Nanobody Design Against a Phage Integrase SAM-like Domain

A glycine, with no side chain to cover its backbone, sits where a helix gives way to a loop in this target, a phage integrase SAM-like domain-containing protein from Paenibacillus. Around it lie acidic residues, lysines and phenylalanines.

Target sequence: MSMIKEFEDWLIGNDNKILGRKLSKSSAYKYSRAINTISQDMIKEGLFEKSFYTNTSLQEIEKDILFIKNNKFFISKNQTGHNMYSVALDHFISFLQERD

Starting nanobody: QVQLVESGGGLVQAGGSLRLSCAASGITDYIGIMAWYRQDPGKQRALVARILYRGSTKYDDSVKGRFTISRDNAKNTVHLQMNSLKPEDTAVYYCNANRGLSGEDYWGQGTQVTVSS

Every structure and outcome here is computed, and none has been measured. Numbering runs sequentially along each chain, without an antibody scheme. Substitutions are always in the binder, and each mutant is built from and compared with the current lead. At first that is the starting nanobody, which has no reliable predicted pose.

What do Tyr30Pro in CDR1 and Ser56Asp in CDR2 do together? The modelled interface improves, and this mutant becomes the current lead. A defined pose appears, with Pro30 against the target's Phe67. Asp56 makes a backbone hydrogen bond to the target's Glu49, despite their like charges. Either substitution could be responsible.

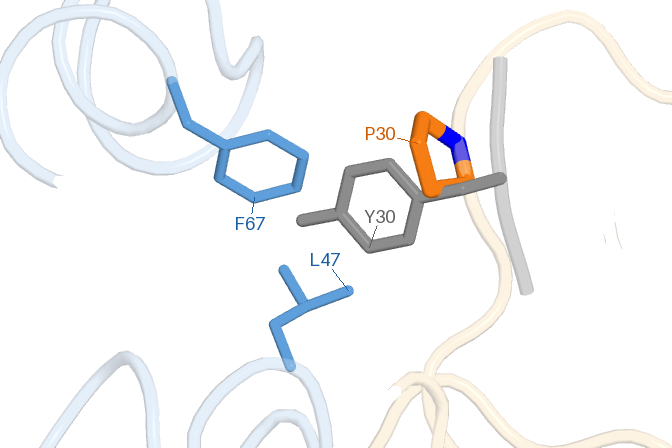
Tyr30Pro near target Leu47 and Phe67, with the old binder overlaid on the new pose, the old side chain gray, the new one orange and target residues blue. These views use one predicted model apiece and draw its polar contacts as dashes; the text follows the consensus of the predictions, so the two can differ.

How does Ser102Asp in CDR3 fare? The modelled interface deteriorates sharply. Ser102 has a backbone hydrogen bond with the target's Glu45, whereas the mutant has no dependable pose. Repulsion between neighbouring carboxylates is a plausible cause.

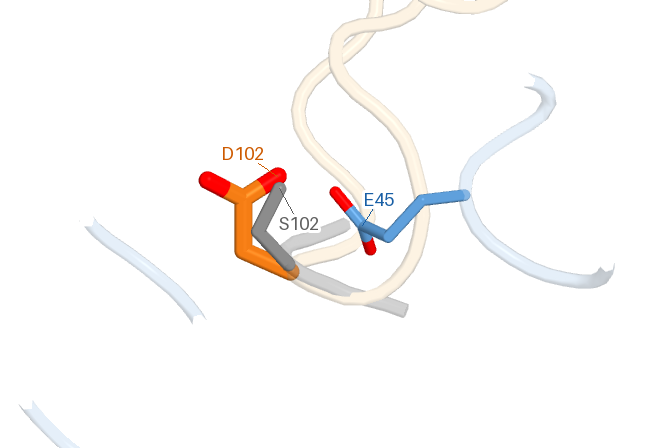
Ser102Asp beside target Glu45, overlaid on the earlier pose.

What follows from Asp29Gly in CDR1 with Arg54Met in CDR2? The modelled interface deteriorates badly, leaving the pose uncertain. In the current lead, Asp29 rests against target Lys72, while Arg54 hydrogen-bonds to the backbone of target Leu47 and forms a salt bridge with target Asp64. Methionine cannot supply that charge, though the loss of Asp29 may also matter.

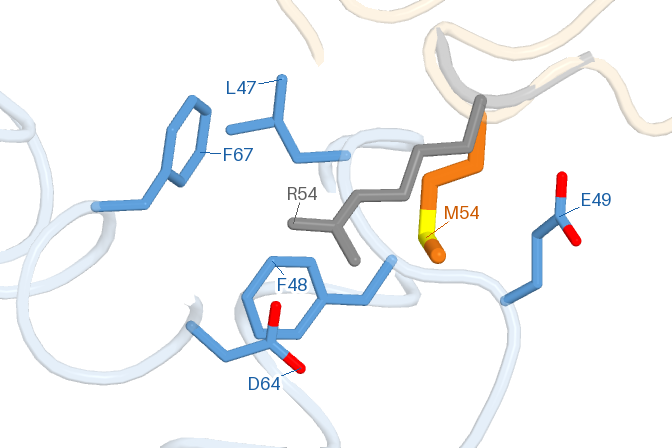
Arg54Met overlaid on the earlier pose, near target Leu47, Phe48, Glu49 and Asp64.

And Pro30Phe with Lys58Glu in CDR2? Here the modelled interface deteriorates, and no trustworthy pose remains. Pro30 touches target Phe67 in the current lead, but Lys58 has no steady partner. Reversing its charge might still be unfavourable near an acidic surface, although this mutant cannot separate the two substitutions.

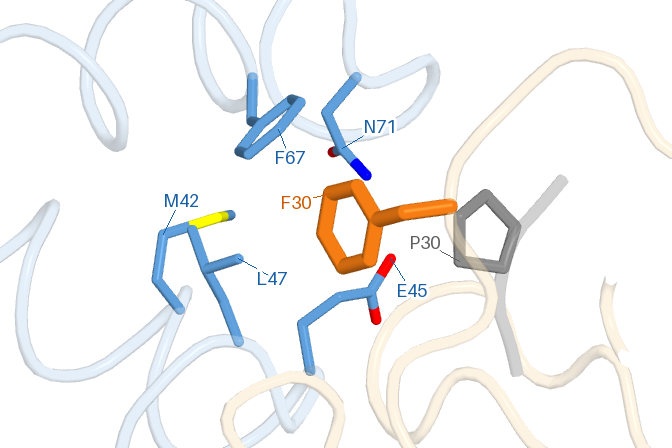
Pro30Phe with target Met42, Glu45, Leu47, Phe67 and Asn71.

What happens with Tyr53Trp in CDR2 and Gly100Arg in CDR3? The modelled interface improves greatly, and both pass into the current lead. Trp53 keeps the tyrosine's backbone bond with target Gly46 and its contact with target Leu47 and Phe67, perhaps covering them more fully. Where Gly100 only grazed the target, Arg100 lies along its Lys44 and makes a backbone hydrogen bond with its Glu45. Binder Pro30 and Ile33 gain contacts, while Arg54 and Asp56 each give up a hydrogen bond. The credit belongs to the pair.

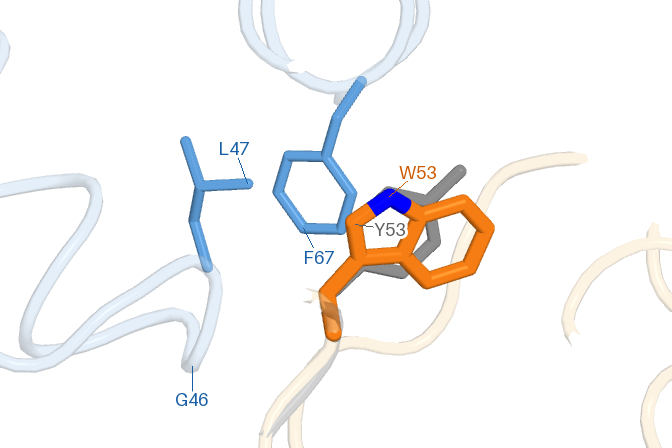
Tyr53Trp near target Gly46, Leu47 and Phe67, with the old binder overlaid on the new pose.

How do Arg100Pro and Leu101Phe work out in CDR3? A steep deterioration of the modelled interface follows. Proline, which lacks a backbone NH, loses the arginine's bond to target Glu45 and its contact with target Lys44. Phe101 keeps the leucine's partners, target Asp41, Lys44, Glu45 and Phe73. The proline is a natural suspect, but the bulkier ring may contribute.

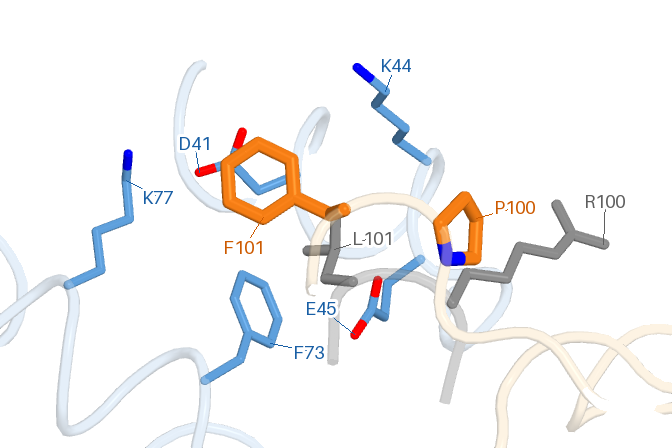
Arg100Pro and Leu101Phe with target Asp41, Lys44, Glu45 and Phe73.

What about Asp56Ser with Leu101Tyr? The modelled interface deteriorates severely. Ser56 replaces a like-charge encounter with a hydrogen bond to target Glu49, which looks favourable, and Tyr101 keeps the leucine's partners. However, binder Arg100 and Ile33 lose interactions with target Glu45, possibly because the ring displaces its neighbours.

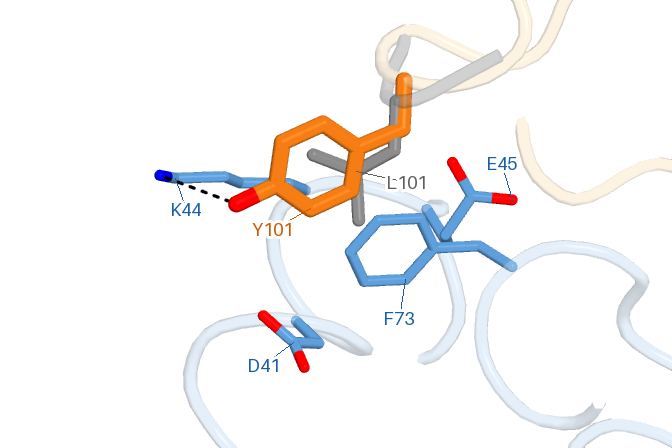
Leu101Tyr with target Asp41, Lys44, Glu45 and Phe73.

What does Arg100Asn do alone? It makes the modelled interface deteriorate substantially. Asn100 retains the backbone bond with target Glu45 and bonds to the backbone of target Lys44 instead of lying along that residue. Elsewhere, binder Arg50 loses its salt bridge to target Glu49. Arginine's length or positive charge probably helps seat the binder on this acidic surface.

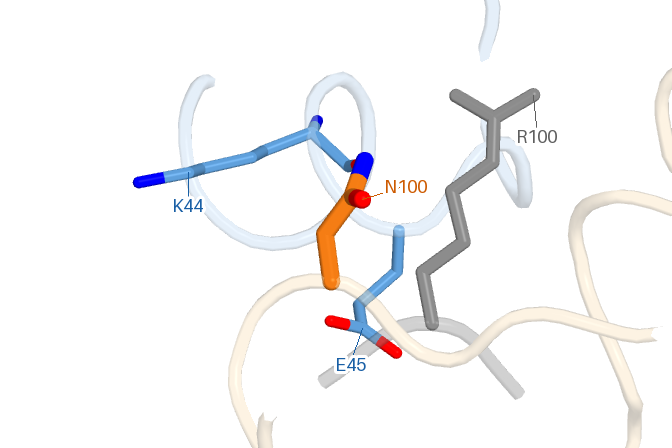
Arg100Asn beside target Lys44 and Glu45.

What comes of Gly32Ile in CDR1 with Trp53Thr? The modelled interface deteriorates drastically, and the pose becomes unreliable. Gly32 only brushes target Glu45, Gly46 and Phe67, so a branched side chain may crowd that spot. Threonine is also probably too small to span target Leu47 and Phe67 as tryptophan does.

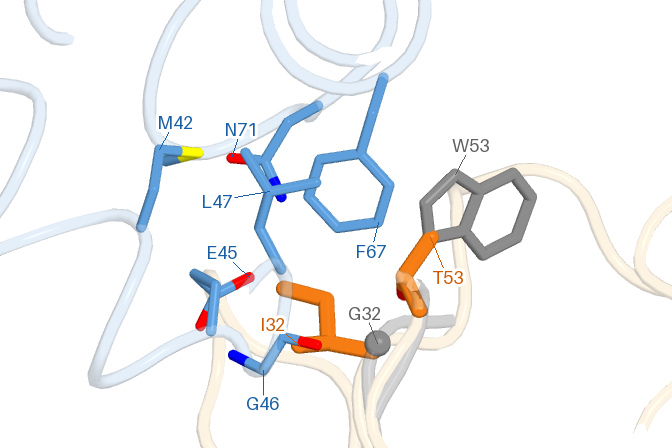
Gly32Ile and Trp53Thr overlaid on the earlier pose, near target Glu45, Gly46, Leu47 and Phe67.

How does Pro30Phe behave by itself? The modelled interface holds level, and the current lead keeps proline. Pro30 touches target Phe67 and Asn70, whereas the ring reaches target Met42, Glu45, Leu47, Phe67 and Asn71. Lost contacts at target Gly46 and Glu49 may offset that gain. This casts suspicion on Lys58Glu in the earlier pairing, though the binder has changed since then.

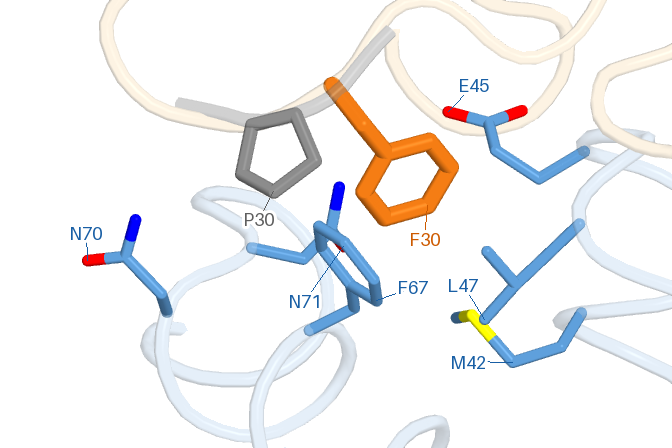
Pro30Phe with target Met42, Glu45, Leu47, Phe67, Asn70 and Asn71.

Does Arg99Asn in CDR3 make a difference? The modelled interface improves, and Asn99 joins the current lead. The arginine scarcely meets target Glu45, but the asparagine settles against it. Binder Ser102 gains hydrogen bonds to that glutamate and to the backbone of target Phe73, while Ile33 lets go of the glutamate. The shorter residue may allow CDR3 to fit more closely.

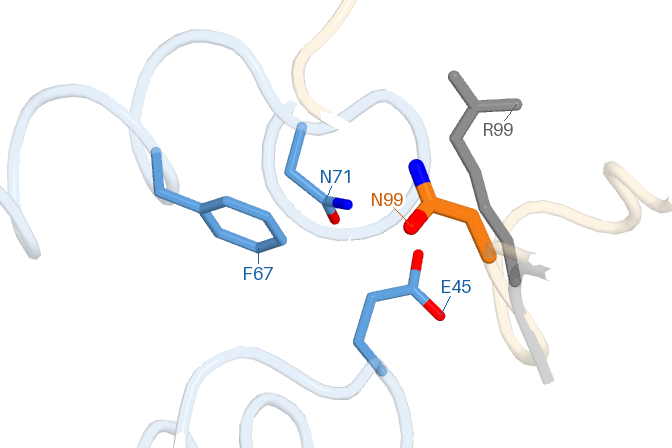
Arg99Asn near target Glu45, Phe67 and Asn71.

What is the effect of Asp56Glu? The modelled interface is essentially unchanged, so aspartate stays. The longer side chain adds contact with target Phe48, and the residue bonds to the backbone of target Glu49. It still sits close to that glutamate's negative charge, which may limit any benefit.

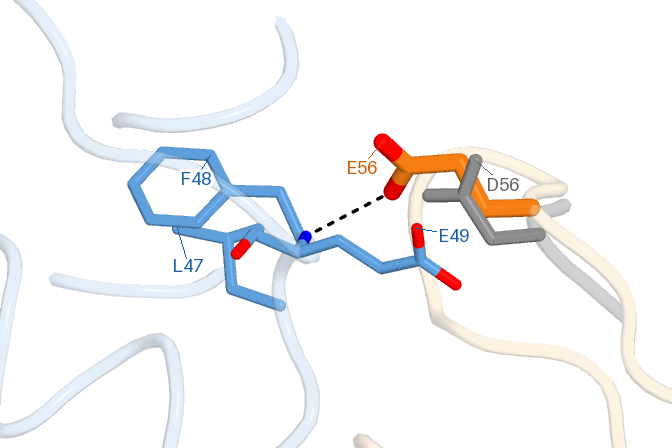
Asp56Glu with target Leu47, Phe48 and Glu49.

And Leu52Val in CDR2? Little changes in the modelled interface, and leucine is retained. Both side chains touch target Gly46 and Phe48, with valine trading target Glu49 for Leu47. Either aliphatic shape seems adequate against this loop.

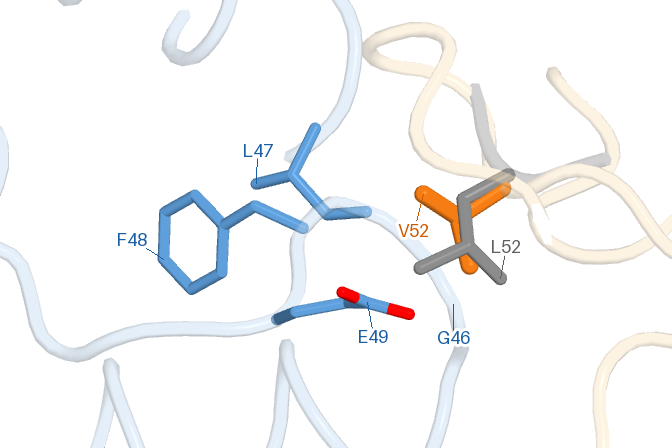
Leu52Val against target Gly46, Leu47, Phe48 and Glu49.

Where does Ser102Leu take the design? The modelled interface deteriorates heavily. Leucine touches target Lys72 and Phe73 but loses the serine's hydrogen bonds to target Glu45 and the Phe73 backbone. Together with the aspartate result, this suggests a need for a small, uncharged hydrogen-bond donor.

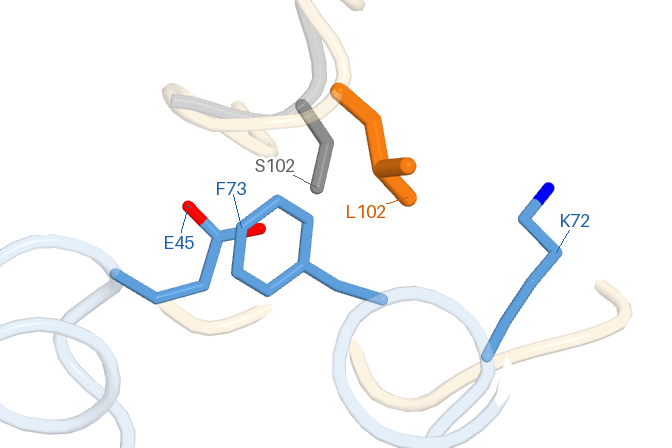
Ser102Leu near target Glu45, Lys72 and Phe73, with the old binder overlaid on the new pose.

How do Trp53Leu and Ser102Val combine? The result is a large deterioration of the modelled interface. Leu53 keeps the backbone bond with target Gly46 and still touches target Leu47, but neither it nor binder Pro30 now meets target Phe67. Val102 touches target Phe73 without the serine's hydrogen bonds. Both losses could contribute.

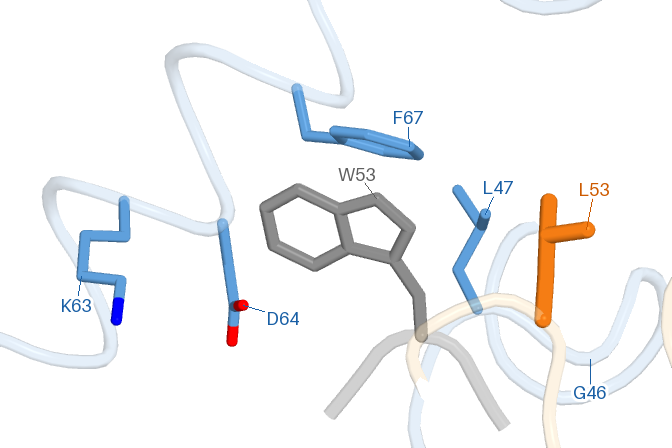
Trp53Leu with target Gly46, Leu47, Asp64 and Phe67.

What do Gly32Tyr and Leu101Tyr bring? The modelled interface deteriorates by a wide margin. Tyr32 presses on target Glu45, Gly46 and Leu47 where glycine made only glancing contact, and Tyr101 adds target Glu45 to the leucine's partners. Binder Ser102 loses its bond to the target Phe73 backbone, and binder Glu104 its close contact with target Lys72. Crowding is a possible explanation, but neither ring can be singled out.

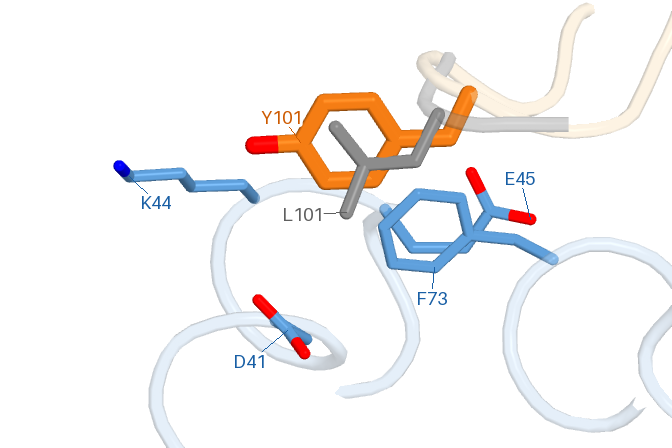
Leu101Tyr beside target Asp41, Lys44, Glu45 and Phe73.

The best design overall carries Tyr30Pro, Tyr53Trp, Ser56Asp, Arg99Asn and Gly100Arg. Its modelled interface is confidently placed and greatly improved over the start.

Final nanobody: QVQLVESGGGLVQAGGSLRLSCAASGITDPIGIMAWYRQDPGKQRALVARILWRGDTKYDDSVKGRFTISRDNAKNTVHLQMNSLKPEDTAVYYCNANNRLSGEDYWGQGTQVTVSS

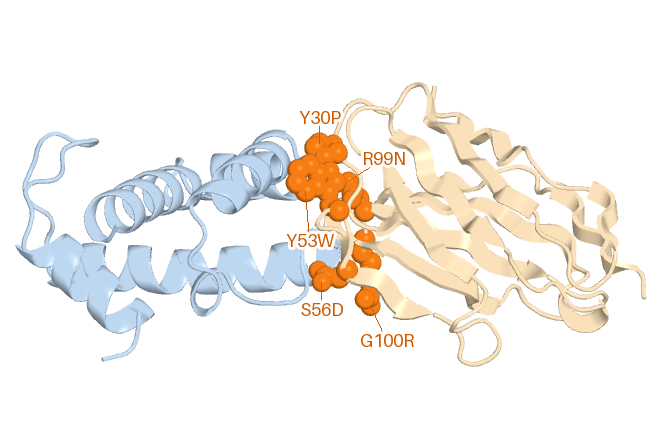
The final complex, with the target pale blue, the binder pale orange and side chains that differ from the start as orange spheres.

The predictions favor a CDR3 that surrounds the target's Glu45 with hydrogen bonds. This means a compact asparagine at binder position 99, arginine at 100, leucine at 101 against target Asp41, Lys44 and Phe73, and serine at 102. Binder Glu104 adds a salt bridge to target Lys72.

In CDR2, they favor backbone pairing with target Gly46 and Leu47, and a large aromatic at binder position 53 over target Leu47 and Phe67. Binder Arg50 and Arg54 supply positive charges for target Glu49 and Asp64. There is latitude at binder positions 30 (proline or phenylalanine), 52 (leucine or valine) and 56 (aspartate or glutamate).

The clearest things to avoid in the binder are an acidic or bulky hydrophobic residue at 102 and asparagine in place of Arg100. Bulk at 32, a ring at 101, a smaller residue at 53 and loss of Arg54 are also predicted risks, although each appears only alongside another substitution.